The target is a Calx-beta domain-containing protein from Hyphomicrobiales, possibly just one domain of it. The site centres on the strand and loop running from threonine through proline into a short, largely nonpolar stretch, and the binder is a nanobody. Every structure and outcome here is a model's prediction, not a laboratory measurement.

Target sequence: MSRSAVFVVTLSKASTQTVTVAYTTAPGTAVAPSDFTAESGTLTFLPGQTTKQIMVPVRDTLPGTVDEEFTVVLSAPTNATLATSSAPCTIPGEDALSGPVVSINNVSVPNP

Starting nanobody: EVQLVESGGGLVQAGGSLRLSCVASGITISNDVMAWYRQPPGNERDWVATIGEGFTRYADSVKGRFTVSRDNAKNTLYLQMNSLEPEDTATYYCWDQENEIWGQGTLVTVSS

Numbering is sequential along each chain, not an antibody scheme. Each trial makes substitutions in the incumbent, the best nanobody so far, and is compared with it.

## Trial 1

Are T to E at position 50 and Q to T at position 97 beneficial, detrimental or neutral? Strongly detrimental, by prediction. In the incumbent, CDR2's T50 packs against target P27 and hydrogen-bonds to its backbone, while CDR3's Q97 hydrogen-bonds to target T25 and touches A38. The variant has no reliable pose, and neither substitution can be singled out.

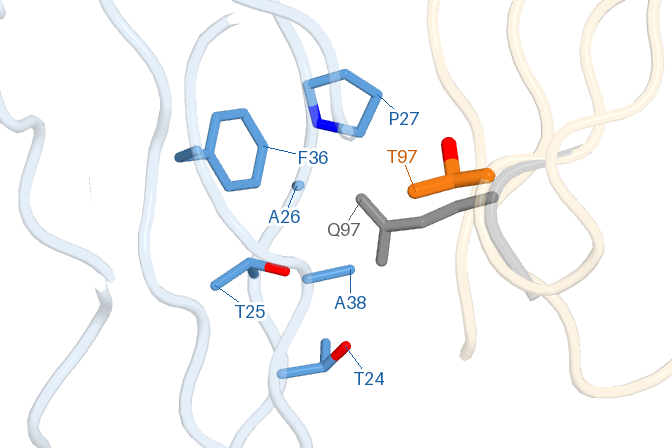
Q to T at position 97, overlaid on the incumbent's pose near target T25 and A38, with the old side chain gray, the new orange and the target blue. Dashes in these pictures mark polar contacts in a single prediction; only those that persist from model to model count as bonds in the text.

## Trial 2

What's the likely effect of Q to M at position 97? Likely a loss in predicted binding. Methionine touches target T25 and A38 but lacks the amide that bonds to T25's backbone and side chain. Binder W95 also loses target V31. Packing apparently cannot replace those bonds.

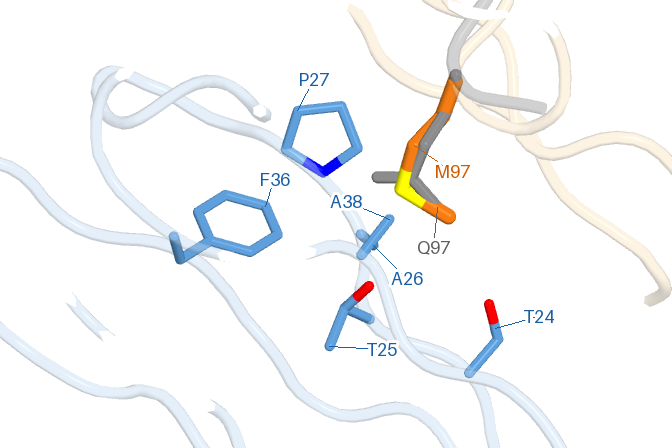
Q to M at position 97, near target T25 and A38.

## Trial 3

Is there any binding benefit from V to R at position 33 with E to Q at position 100? None: the pair is a large predicted liability. CDR1's V33 rests on target T24, A26 and P27, and CDR3's E100 on target P33. The variant cannot be placed confidently. Arginine may crowd a compact patch, though its effect is not isolated.

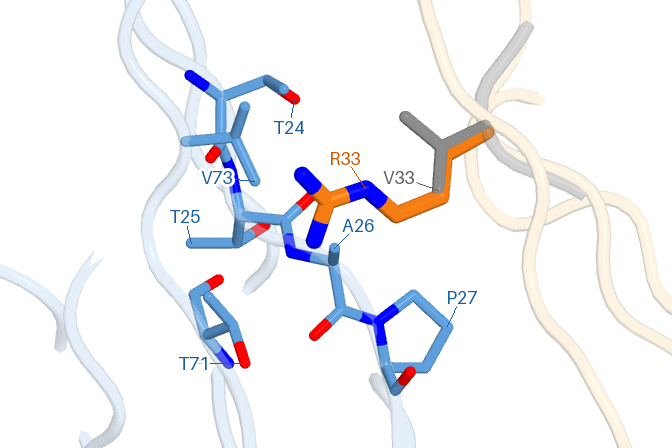
V to R at position 33, overlaid on the incumbent's pose near target T24, A26 and P27.

## Trial 4

Which label fits T to S at position 50: beneficial, detrimental or neutral? Detrimental, as modelled. Serine keeps the bond to target P27's backbone but no longer packs on that residue, suggesting that threonine's methyl group matters.

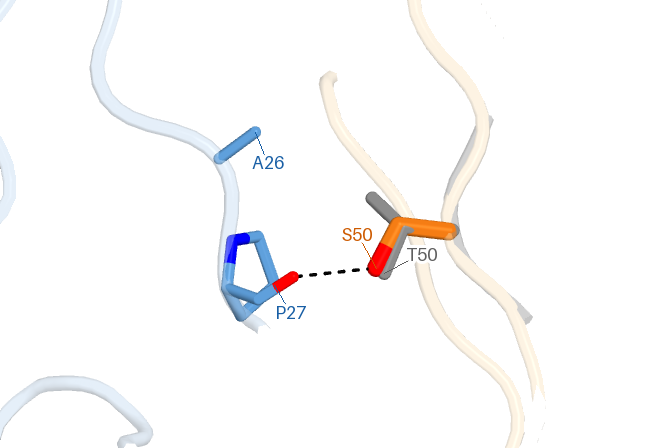
T to S at position 50, beside target A26 and P27.

## Trial 5

What is Q to E at position 97 likely to do? A large loss in binding is expected, with no dependable pose. Glutamate resembles glutamine in shape but cannot donate a hydrogen bond to target T25. It may also be repelled by target E39.

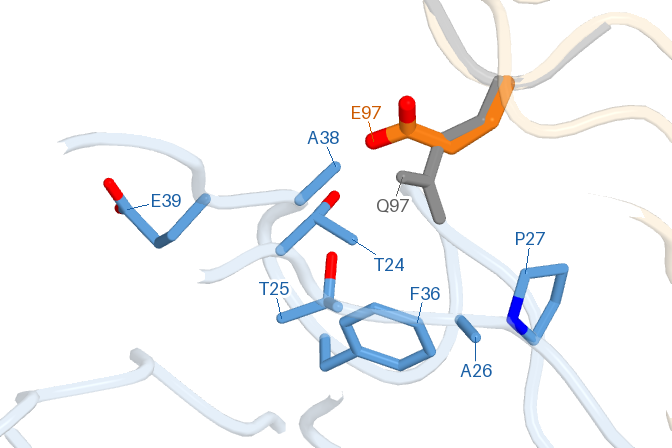
Q to E at position 97, overlaid on the incumbent's pose near target T25 and E39.

## Trial 6

Any binding benefit from T to V at position 50? No, it is a predicted liability, and the pose is uncertain. Valine keeps threonine's shape but has no hydroxyl for target P27's backbone. Together with serine's result, this suggests that both hydroxyl and methyl count.

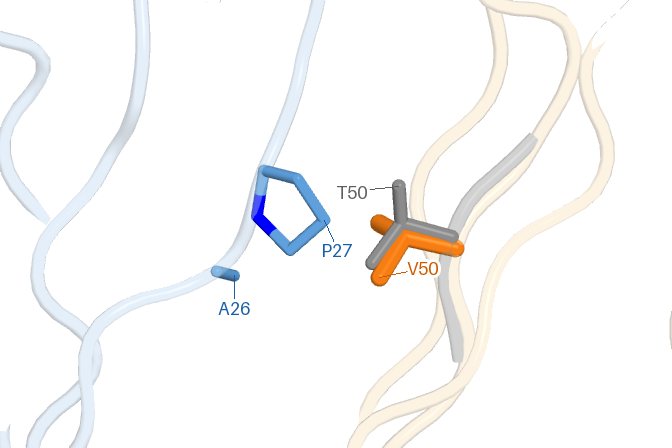
T to V at position 50, beside target A26 and P27.

## Trial 7

Do F to W at position 55 and R to T at position 57 help, hurt or do neither? They are predicted to hurt badly. In CDR2, F55 covers target T24, A26 and V73. Binder R57 forms a salt bridge with target E69 and hydrogen-bonds to T71 and P27's backbone. With no trustworthy new pose, the larger ring and shorter neighbour cannot be judged separately.

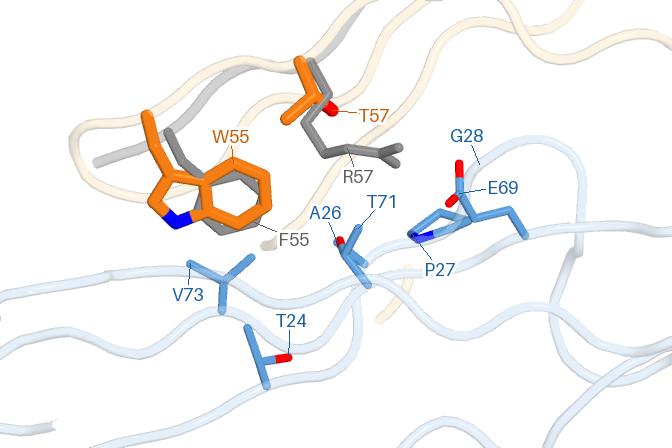
F to W at position 55 and R to T at position 57, near target A26, E69, T71 and V73.

## Trial 8

What's the likely effect of A to L at position 35? Likely a steep loss in modelled binding. CDR1's A35 only grazes target P27, and the leucine variant finds no convincing pose. There may be too little room for a larger side chain.

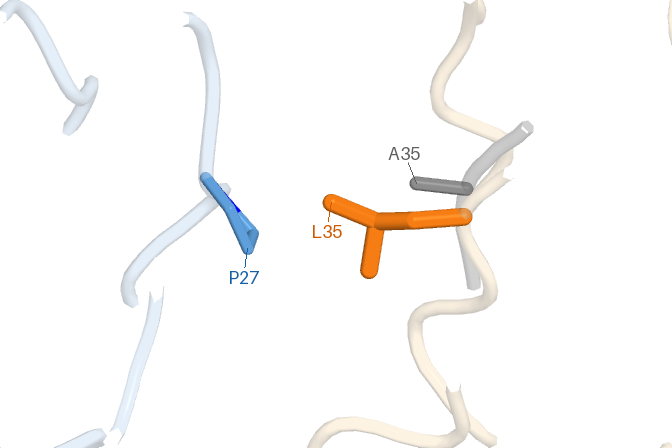
A to L at position 35, beside target P27.

## Trial 9

Does binding benefit from T to S at position 50 with E to G at position 100? No, a large loss is predicted, and the pose is unresolved. Serine alone costs less, so glycine probably adds harm, perhaps by removing the contact with target P33 or loosening CDR3.

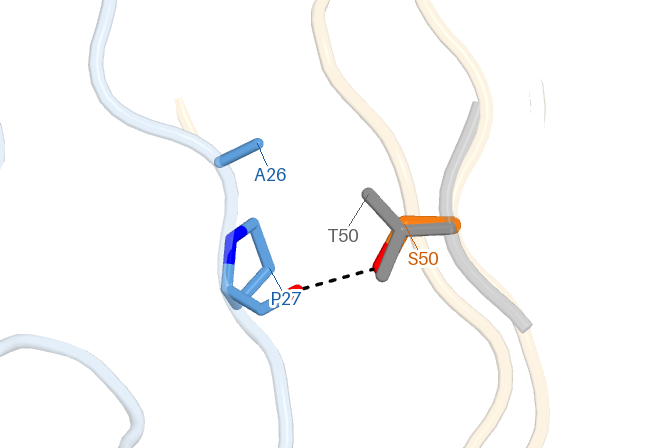
T to S at position 50, near target A26 and P27.

## Trial 10

Would you call A to Y at position 35 with R to K at position 57 beneficial, detrimental or neutral? Highly detrimental, by prediction, with no reliable pose. Tyrosine may crowd target P27, as leucine might. Lysine keeps the charge that pairs with target E69 but offers fewer hydrogen bonds. Their shares are unknown.

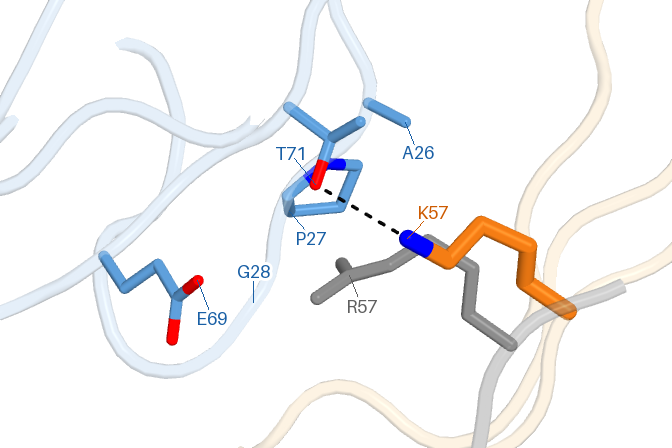
R to K at position 57, near target P27, E69 and T71.

## Trial 11

What likely follows from F to E at position 55 and E to K at position 100? The pair is predicted to give much weaker binding. One puts a charge where a ring covers target A26 and V73, and the other reverses the charge beside target P33. The variant's placement is uncertain, and either could be responsible.

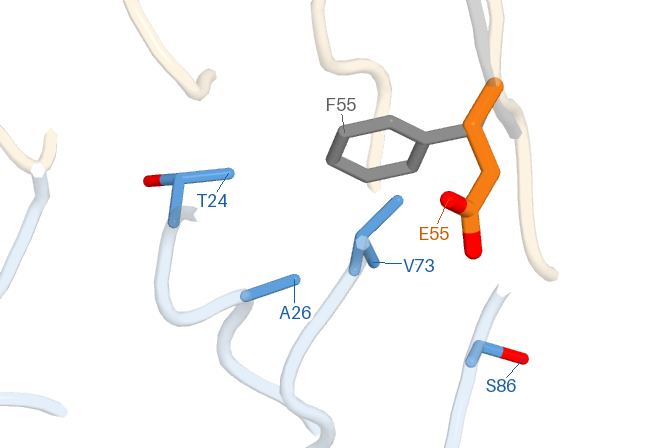
F to E at position 55, overlaid on the incumbent's pose near target T24, A26 and V73.

## Trial 12

Any binding benefit from T to P at position 50? None: it is a severe predicted liability, without a credible pose. Proline has no hydroxyl for target P27's backbone and may also distort the nanobody's strand.

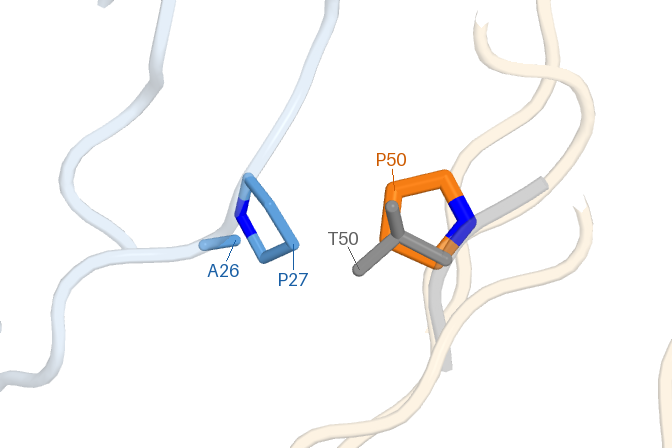
T to P at position 50, beside target A26 and P27.

## Trial 13

Is Q to W at position 97 beneficial, detrimental or neutral? Very detrimental, as computed, and no pose is convincing. A bulky, rigid ring probably cannot reproduce the amide's bonds to target T25.

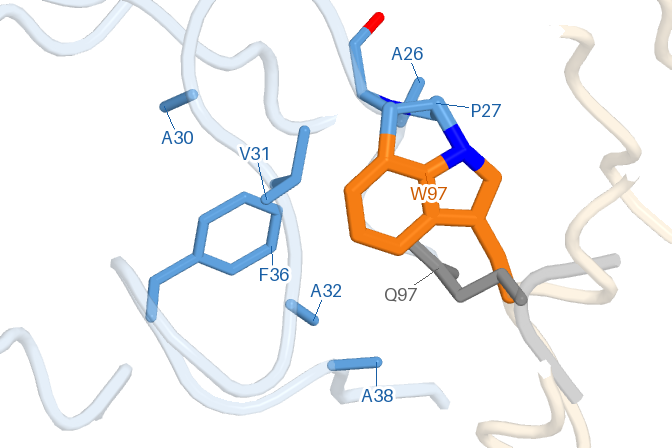
Q to W at position 97, near target P27, F36 and A38.

## Trial 14

What's the likely effect of R to F at position 57 with E to F at position 98? Likely a gain in predicted binding, and this pair becomes the incumbent. F57 gives up arginine's salt bridge and hydrogen bonds and packs on target A26, T71 and V73, a largely nonpolar surface suited to a ring. CDR3's position 98 has no stable contact before or after. The new packing is a plausible cause, but neither substitution is tested alone.

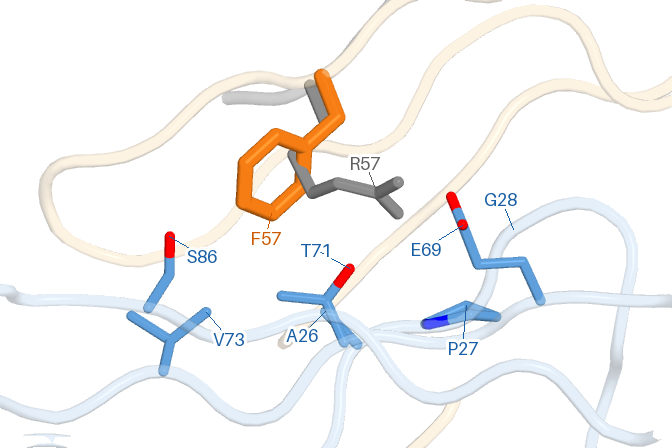
R to F at position 57, near target A26, E69, T71 and V73.

## Trial 15

Any binding benefit from N to R at position 99? Yes, a predicted benefit, and R99 joins the incumbent. Neither residue at this CDR3 position holds a contact with the target. However, binder F98 now packs on target A38, E39 and S40, while binder V33 loses target P27. The effect appears indirect, perhaps through a shift in the loop.

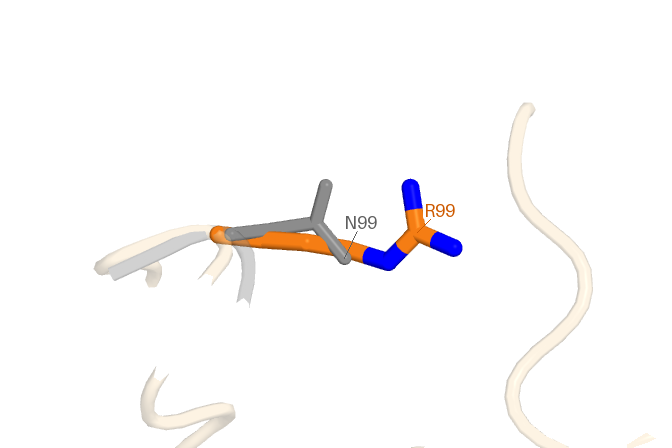
N to R at position 99, with no target residue close enough to draw.

## Trial 16

Which describes F to L at position 55: beneficial, detrimental or neutral? Sharply detrimental, by prediction. Leucine keeps target V73 but loses T24 and A26, and binder F57 also leaves target A26. Binder E53 gains packing on target T24 and V73 and a hydrogen bond to S75, evidently too little to compensate. The ring may both cover this patch and support its neighbour.

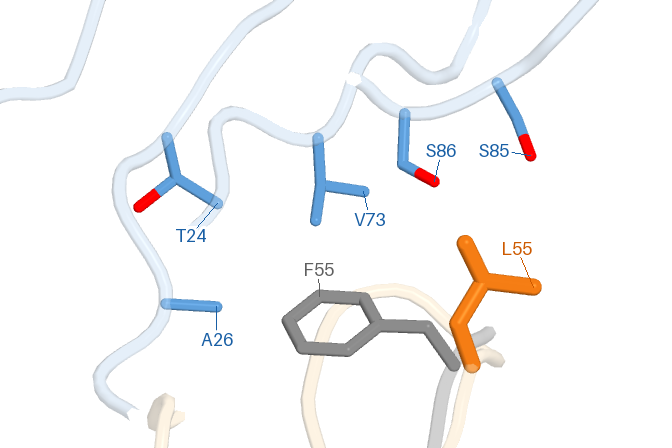
F to L at position 55, near target T24, A26 and V73.

## Trial 17

What's the likely effect of W to Y at position 95? Likely a gain in computed binding, and Y95 is kept. In the incumbent, CDR3's W95 packs only on target V31. Tyrosine packs on target P27 and hydrogen-bonds to A32's backbone, while binder framework residue W102 takes over target V31. A slimmer ring with a hydroxyl seems to suit this loop.

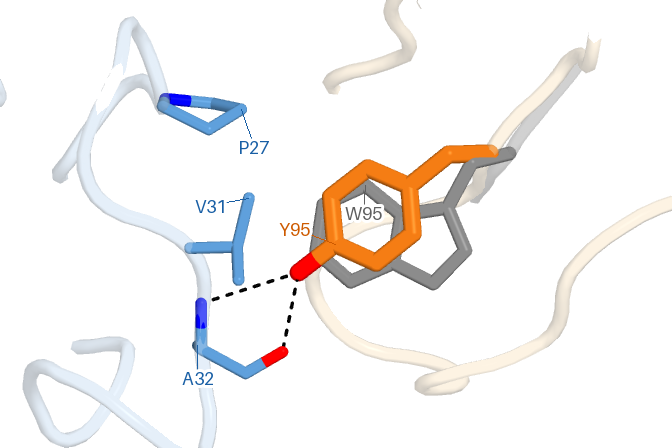
W to Y at position 95, near target P27, V31 and A32.

## What the target wants

The best design carries F57, F98, R99 and Y95. It is predicted to bind far better than the start, with a confidently modelled interface.

Final nanobody: EVQLVESGGGLVQAGGSLRLSCVASGITISNDVMAWYRQPPGNERDWVATIGEGFTFYADSVKGRFTVSRDNAKNTLYLQMNSLEPEDTATYYCYDQFREIWGQGTLVTVSS

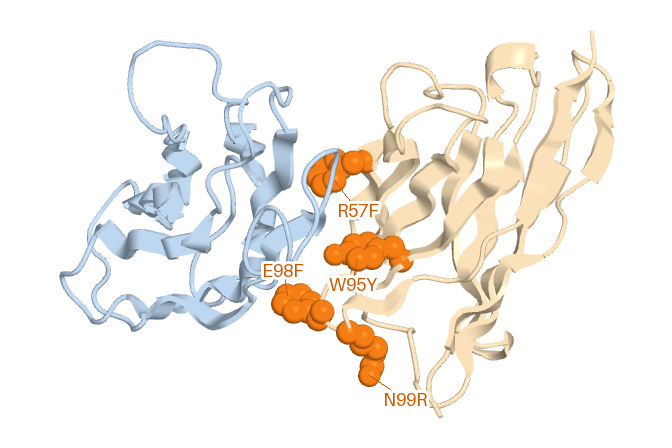
The final complex, with the target pale blue, the binder pale orange and the side chains that differ from the start as orange spheres.

The predictions favor precise hydrogen bonds surrounded by aromatic packing. Binder position 50 wants threonine's hydroxyl and methyl at target P27, position 97 a glutamine amide at target T25, and position 95 a tyrosine reaching target A32's backbone. Phenylalanines at binder positions 55 and 57 cover the patch around target A26 and V73, and F98 lies on target A38 to S40, apparently helped by binder R99.

The nanobody's framework contributes too, though it goes untested: Y37 bonds to target G28's backbone, W47 covers target G28 and T29, and Y37, R45 and W102 surround target V31.

The predictions argue against bulk at binder position 35, leucine at 55, and every replacement tried at 50 and 97. Binder V33 and E100 are changed only in paired substitutions, so keeping them is a cautious choice.